Interviewer: We start with a nanobody against a PemK/MazF family toxin from Pediococcus pentosaceus, part of a type II toxin-antitoxin system.

The target: MAEIKRGDIYYVRLKKTGNHIQEGVRPCLVIQNDKGNEHSPNTIVAPITTAIKNKLATHVRIPYGRAIRGTILCEAVVTISKNSILKNRKSDHLSEETMSKVDEALKISVGL

The starting nanobody: QVQLVESGGGVVQPGRSLRLSCAASGSVSNIDLMGWYRQAPGKQRELVASIFVGDGETNYADSVKGRFTISRDNSKNTMYLQMNSLKPEDTAVYYCYALAGSEDSDDPLLLLEYWGQGTQVTVSS

Predicted starting complex, target first:
Amino acid sequence: MAEIKRGDIYYVRLKKTGNHIQEGVRPCLVIQNDKGNEHSPNTIVAPITTAIKNKLATHVRIPYGRAIRGTILCEAVVTISKNSILKNRKSDHLSEETMSKVDEALKISVGL
Amino acid sequence: QVQLVESGGGVVQPGRSLRLSCAASGSVSNIDLMGWYRQAPGKQRELVASIFVGDGETNYADSVKGRFTISRDNSKNTMYLQMNSLKPEDTAVYYCYALAGSEDSDDPLLLLEYWGQGTQVTVSS
């Protein structure tokens, strides 16, 4: 697999970890720093969904025109094994502008 | 919602060929991608080949490129894996795989994995 980078979107096998994210395969945004991505068997991701009931300050909408559409859930970050990433499924990479919004949403999510 | 049934496994000598088949039934219109995984004893399950239902784009593991060919017959909802020039290293349980949208989810981004029961392929003298 090509090296995983912060800002990449991959389809990831997620296990149910609560009442907010269903078990299954869905697109996820890589948010772990790239030193961690290079050196760890794990990474950190935020799931993407189109099923938003109540908007939160931790939600970042992906701009129209990208291969993946939806809302990034920066409050639902999870550590995954790189083995959970589907190698045969299309990926995307977000712009610096969108990642700046993700940065702000992550700060809110963790109380910074 | 999707059922997958494999056939065609067996024991063959090195250099020979086998053809695996996988028949899909149930909610087949929701299938996005089909493929084959394999798992040898003591190893992790690995992707062998896949094919997108929409445009027919295929992907292969490096270890099988040039030897294996995946194809699909849309009229029968059946996928095939032609395995030529088999090697002892190809010995594994081969699983049919499908990735499909859920009928029960209101999120079209959520995909579900479906697995066949597996068929044994053994390549030995």
């Amino acid at each position: 697999m090509a090296e995983i980078k912060r800002g990449d979107i991959y389809y990831v096998r997620l296990k149910k970890t609560g009442n907010h994210i269903q078990e299954g395969v869905r697109p996820c945004l890589v948010i772990q720093n790239d030193k961690g991505n290079e050196h760890s068997p794990n990474t950190i991701v935020a799931p993407i969904t189109t099923a938003i009931k109540n908007k939160l300050a931790t939600h970042v909408r992906i701009p129209y025109g990208r291969a993946i559409r939806g809302t990034i859930l920066c409050e639902a970050v999870v550590t995954i094994s790189k083995n959970s990433i589907l190698k045969n499924r299309k990926s995307d990479h977000l712009s610096e502008e969108t990642m700046s919004k993700v940065d702000e949403a992550l700060k809110i999510s963790v109380g910074l | 919602q999707v059922q997958l049934v494999e056939s065609g496994g067996g024991v063959v000598q090195p250099g020979r060929s086998l053809r695996l088949s996988c028949a899909a039934s149930g909610s087949v219109s929701n299938i996005d991608l089909m493929g084959w995984y394999r798992q040898a004893p003591g190893k992790q399950r690995e992707l062998v080949a896949s094919i997108f239902v929409g445009d027919g784009e295929t992907n292969y593991a490096d270890s099988v490129k040039g030897r294996f060919t995946i194809s699909r017959d849309n009229s029968k909802n059946t996928m095939y894996l032609q395995m030529n020039s088999l090697k002892p290293e190809d010995t594994a349980v081969y699983y049919c795989y499908a990735l499909a949208g859920s009928e029960d989810s209101d999120d079209p981004l959520l995909l579900l994995e479906y697995w066949g029961q597996g068929t044994q392929v053994t390549v030995s003298s």

How does it sit?

Designer: CDR3 supplies most of the interface. Numbering each chain sequentially, its Asp107 reaches the target's Arg26, Thr49 and Thr50, while Leu109, Leu110, Leu111 and Glu113 lie along the neighboring strands. CDR1 and CDR2 meet the target loop carrying Asn88 and Arg89. All structures and outcomes here are computed, and no experiment backs them.

Interviewer: What does Leu33Phe+Leu99Gly do?

Designer: It is expected to hurt badly, and no reliable pose emerges. In CDR1, Leu33 only grazes the target's Asn88, whereas Leu99 in CDR3 rests against Val25 and Leu86. Glycine may leave a cavity, or phenylalanine may crowd the interface. The starting design remains the template, the one each mutant is built on and compared with.

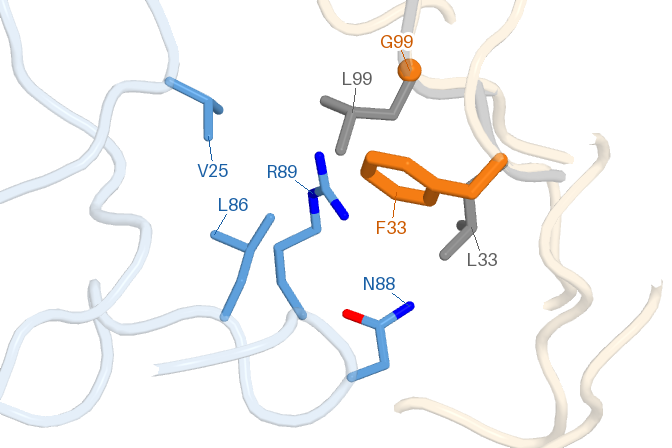
Leu33Phe+Leu99Gly laid onto the template's pose near Val25, Leu86, Asn88 and Arg89, with old side chains gray, new ones orange and target residues blue. These views use one predicted model apiece and draw its polar contacts as dashes; the text follows the consensus of the predictions, so the two can differ.

Interviewer: And Ser50Asn+Leu112Arg?

Designer: That is predicted to be harmless, but isn't kept. CDR2's Ser50 hydrogen-bonds to the target's Asn88, which asparagine merely brushes, and framework Tyr37 loses its bond to the target's Arg13. Position 112 stays peripheral with either side chain. These hydrogen bonds seem dispensable.

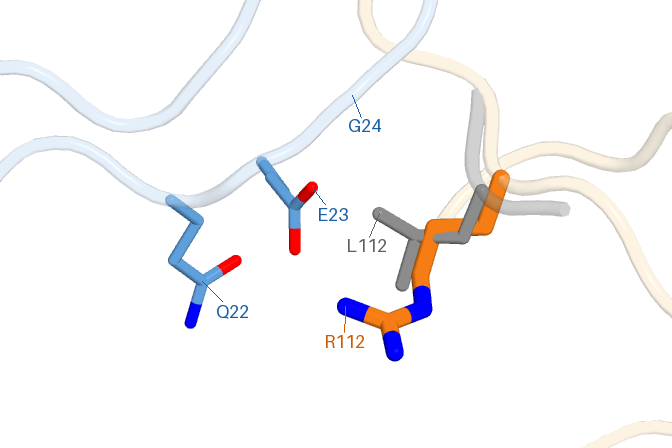
Leu112Arg beside the target's Gln22, Glu23 and Gly24.

Interviewer: How about Asp32Glu+Asp107Ala?

Designer: This mutant is a far poorer predicted binder, with no dependable pose. In the template, Asp32 forms a salt bridge with the target's Arg89. Asp107 forms one with Arg26 and hydrogen-bonds to Thr49 and Thr50. Glutamate preserves the charge while alanine erases a polar network, so I suspect the alanine.

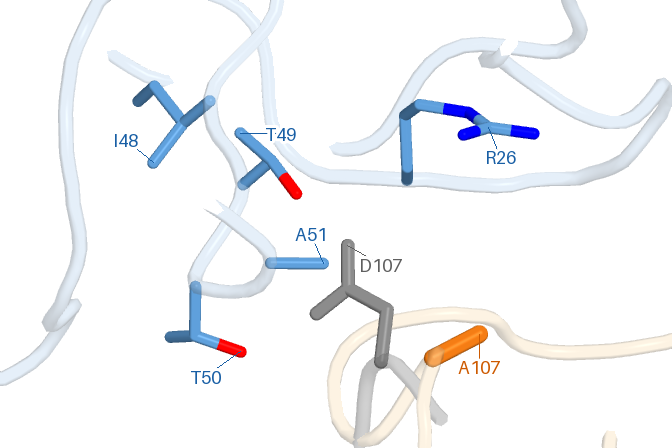
Asp107Ala with the target's Arg26, Thr49, Thr50 and Ala51.

Interviewer: What happens with Phe52Met+Leu111Ile?

Designer: The pair is predicted to destabilize the complex, and its placement is uncertain. CDR2's Phe52 lies against the target's Arg89. Leu111 touches Tyr11 and pairs backbone to backbone with Val25. Isoleucine branches closer to the backbone and might disturb that fit, though methionine could also contribute.

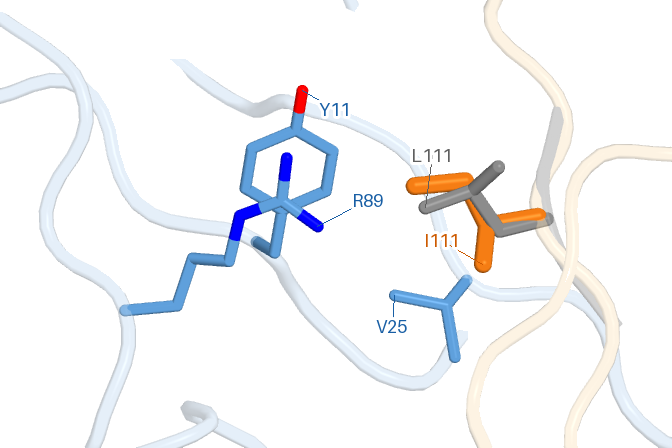
Leu111Ile with the target's Tyr11, Val25 and Arg89.

Interviewer: And Asp107His+Leu112Glu?

Designer: A large loss is expected: this hurts, and leaves no trustworthy pose. Histidine is bulkier than aspartate and lacks the negative charge that suits the target's Arg26. Since Leu112 hardly meets the target and tolerates arginine, position 107 is again the likelier cause.

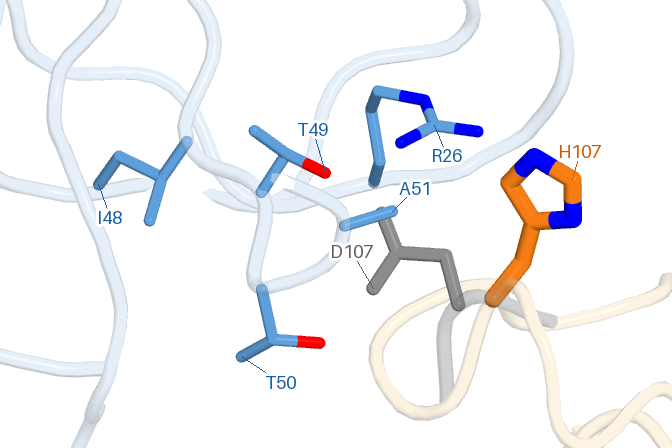
Asp107His near the target's Arg26, Thr49, Thr50 and Ala51.

Interviewer: What about Leu109Lys+Leu110Pro?

Designer: It is predicted to be very harmful, with no convincing arrangement. Leu109 nestles among the target's Pro27, Ile48, Thr49 and Thr50, where a charge would probably be costly. Leu110 covers Gln22, Gly24 and Arg26, and proline could distort the adjoining backbone pairing. Either might suffice.

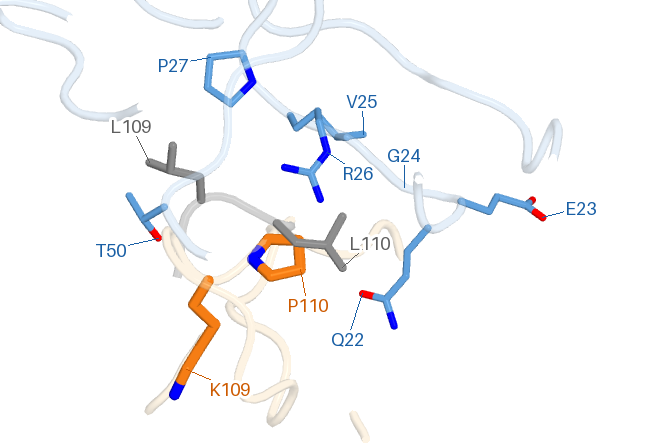
Leu109Lys+Leu110Pro laid onto the template's pose, with the target's Gln22 through Pro27 and Thr50.

Interviewer: How does Leu99Ile+Ser105Trp fare?

Designer: It is expected to destabilize the complex severely, and the pose is unresolved. Isoleucine may fit the target's Val25 and Leu86 less well than leucine. Alternatively, CDR3's Ser105, which just skims Gln22, may have no room for tryptophan.

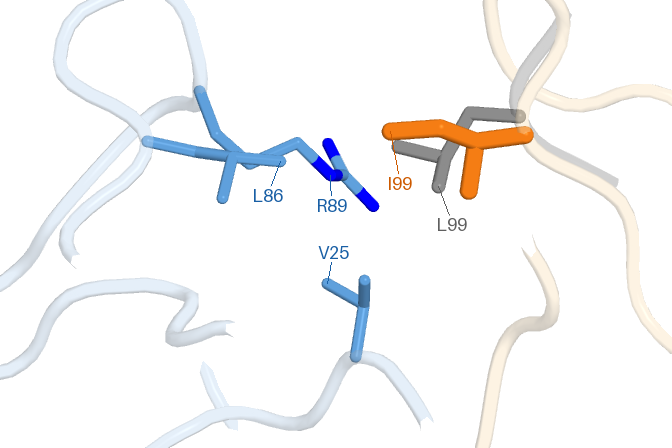
Leu99Ile with the target's Val25, Leu86 and Arg89.

Interviewer: And Leu110Ile+Leu111Tyr?

Designer: That is a poorer predicted binder, again without a credible pose. These leucines lie along the target's Gln22 to Arg26 stretch, with Leu111 also against Tyr11. Both replacements remain largely hydrophobic, so shape may matter here, but I can't separate their effects.

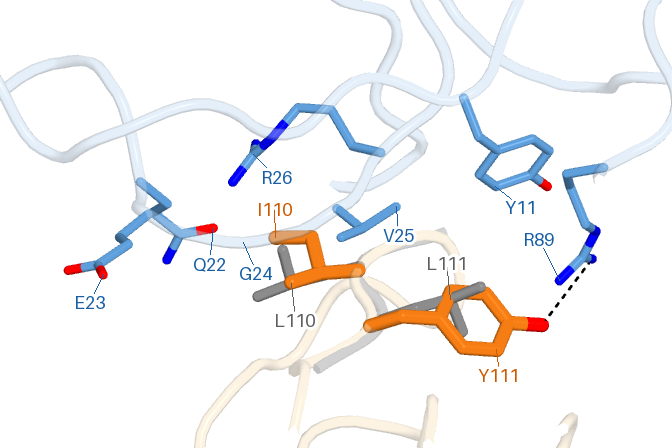
Leu110Ile+Leu111Tyr near the target's Tyr11, Gln22 through Arg26, and Arg89.

Interviewer: What does Asp32Ile+Ser105Ala change?

Designer: Very little: it is predicted to be harmless, and the template stays. Neither new residue holds a lasting contact. The salt bridge from position 32 to the target's Arg89 disappears at no evident cost, suggesting it is optional.

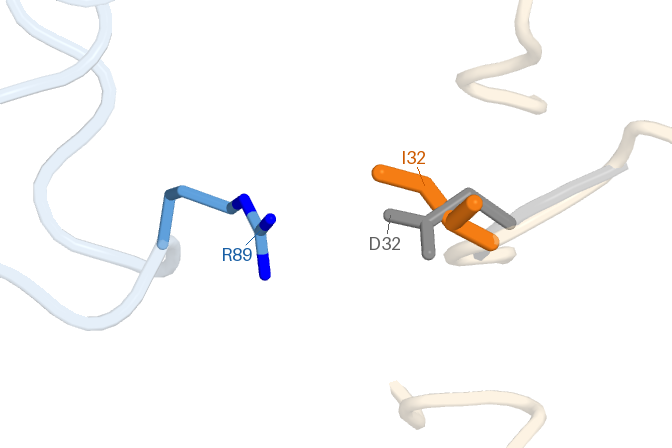
Asp32Ile beside the target's Arg89.

Interviewer: What about Asp32Glu+Pro108Gln?

Designer: This is expected to help, and becomes the template. Glu32 keeps the salt bridge to the target's Arg89. In CDR3, Pro108 only brushes Thr50, whereas Gln108 hydrogen-bonds to it through its own backbone. Proline has no amide hydrogen to donate, which could explain the gain, though neither substitution is isolated. Glu32 is evidently tolerated, pointing further to Asp107Ala in the earlier pair.

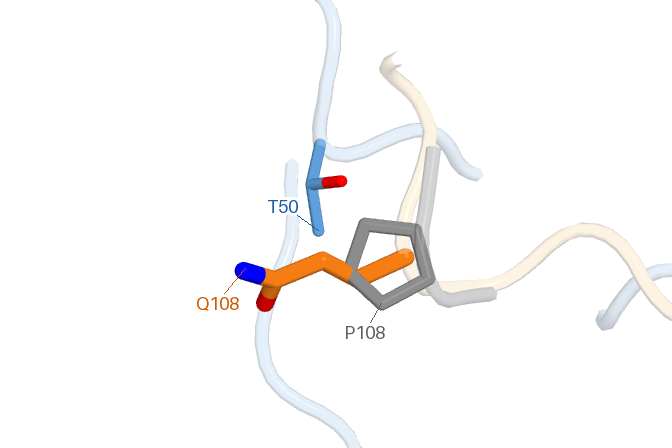
Pro108Gln beside the target's Thr50.

Interviewer: And Phe52Glu+Leu110Asp?

Designer: These are predicted to stabilize the complex, and both carry forward. Glu52 still lies against the target's Arg89 but adds a salt bridge. Asp110 trades leucine's packing on Gln22 and Gly24 for a salt bridge with Arg26. Matching the arginines' charge plausibly outweighs the contacts that the nanobody's Ser50 and Asn59 lose with Asn88.

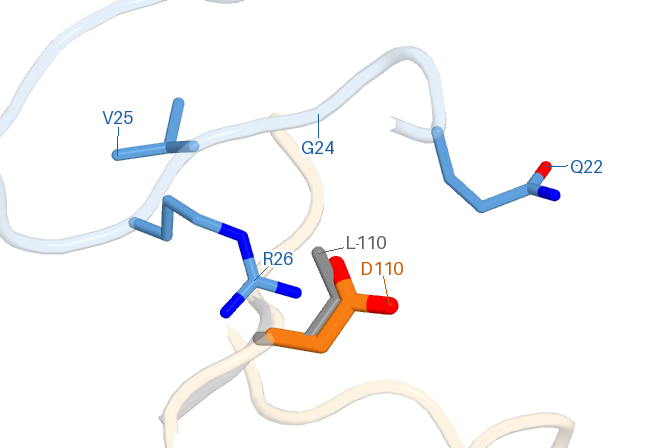
Leu110Asp with the target's Gln22, Gly24, Val25 and Arg26.

Interviewer: How does Gln108Pro+Asp110Tyr compare?

Designer: It is expected to hurt. Proline gives up the backbone hydrogen bond and packing at the target's Thr50. Tyrosine leans on Gly24 and Arg26 but cannot form aspartate's salt bridge. Either loss could matter, so Gln108 and Asp110 stay.

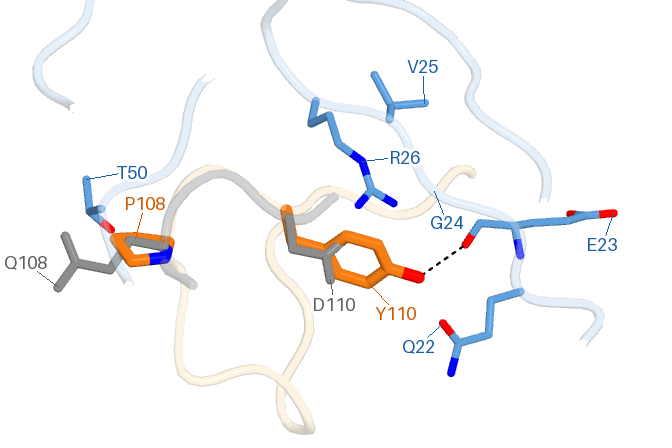
Gln108Pro+Asp110Tyr with the target's Gln22 through Arg26 and Thr50.

Interviewer: What happens with Asn59Gln+Ser102Arg?

Designer: The mutant is a better predicted binder and takes over as the template. In CDR2, Asn59 bonds to the backbone of the target's Lys87, while the longer Gln59 packs against Arg89. In CDR3, Ser102 has no stable contact, but Arg102 reaches Gln22 and bonds to Glu23's backbone. Extra reach may be the benefit. The nanobody's Tyr97 also gains a bond to Asn88, while Asp110 loses its salt bridge, so that bridge seems inessential.

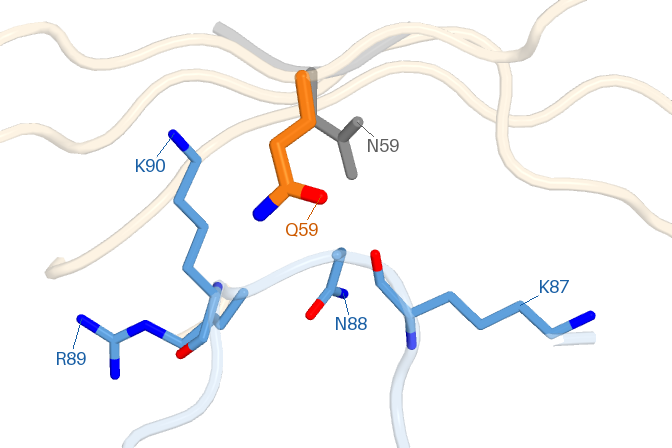
Asn59Gln with the target's Lys87, Asn88, Arg89 and Lys90.

Interviewer: And Gln59Asn+Leu109Asp?

Designer: That is predicted to be harmful. Asn59 leaves the target's Arg89 for the Lys87 backbone, and nearby contacts with Asn88 and Lys90 lapse. Asp109 hydrogen-bonds to Tyr11 and still touches Pro27, but abandons Ile48, Thr49 and Thr50. As with lysine, a charge seems a poor substitute for leucine, although position 59 may share the blame.

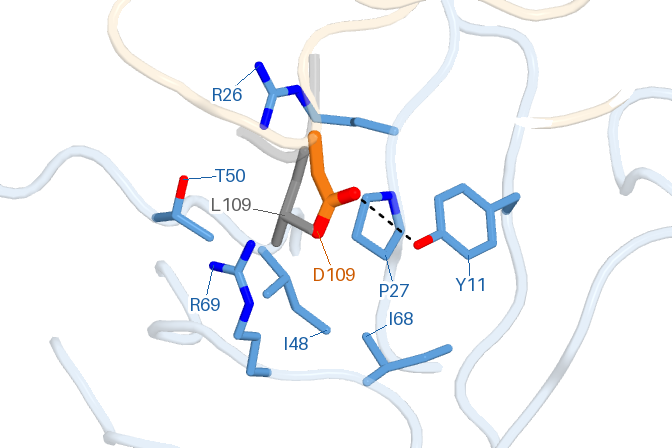
Leu109Asp near the target's Tyr11, Pro27, Ile48 and Thr50.

Interviewer: What about Gln59Asn+Asp110Tyr?

Designer: The prediction is that it destabilizes the complex. Asn59 rests on the target's Asn88 instead of Arg89. Tyr110 packs against Gly24 and Arg26, where Asp110 now makes only slight contact. Elsewhere, interactions come and go, including a new salt bridge from the nanobody's Asp55 to Lys90. The contacts don't clearly explain the decline.

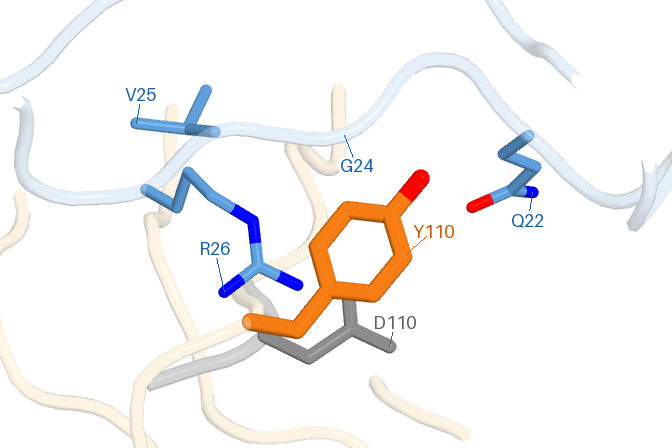
Asp110Tyr with the target's Gln22, Gly24, Val25 and Arg26.

Interviewer: And Ser50Thr+Asp106Ala?

Designer: It is predicted to be harmless, and isn't adopted. Threonine swaps serine's hydrogen bond to the backbone of the target's Asn88 for packing on that residue. Position 106 in CDR3 only skirts Thr50 and Ala51 either way, so its charge appears unimportant, unlike that of its neighbor Asp107.

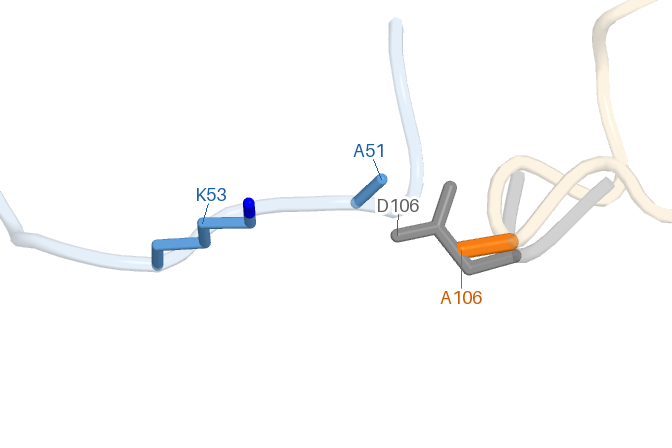
Asp106Ala beside the target's Ala51 and Lys53.

Interviewer: Which design comes out best overall?

Designer: The one carrying Asp32Glu+Phe52Glu+Asn59Gln+Ser102Arg+Pro108Gln+Leu110Asp. It is a far better predicted binder than the start, with a confidently modelled interface.

Its sequence: QVQLVESGGGVVQPGRSLRLSCAASGSVSNIELMGWYRQAPGKQRELVASIEVGDGETQYADSVKGRFTISRDNSKNTMYLQMNSLKPEDTAVYYCYALAGREDSDDQLDLLEYWGQGTQVTVSS

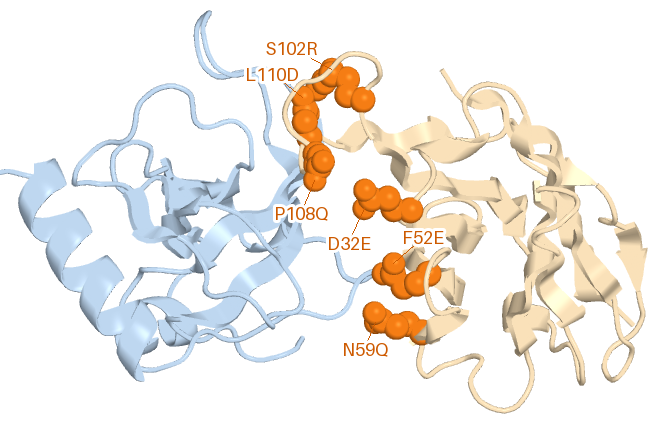
The whole final complex, with the target pale blue, the nanobody pale orange and side chains that differ from the start as orange spheres.

Interviewer: So what does this target want from a binder?

Designer: The predictions favor a CDR3 anchored by Asp107, a small acid serving the target's Arg26, Thr49 and Thr50. Around it they favor leucines: Leu109 against Pro27 and Ile48, Leu111 against Tyr11 with its backbone paired to Val25, and Leu99 against Val25. Glu113 pairs with Arg13. Glutamine at 108 offers a backbone hydrogen bond, arginine at 102 reaches Gln22 and Glu23, and aspartate is the preferred residue at 110.

At the target's basic loop, they favor acids and long polar side chains: the nanobody's Glu32, Glu52 and Gln59 around Arg89, and Glu57 at Lys90. Positions 50, 106 and 112 look more forgiving.

Because substitutions come in pairs, individual credit remains an inference. With that caution, the predictions argue against replacing Asp107, putting a charge at 109, reshaping the leucines at 99 and 111, or using proline at 108 or 110, tyrosine at 110 or asparagine at 59.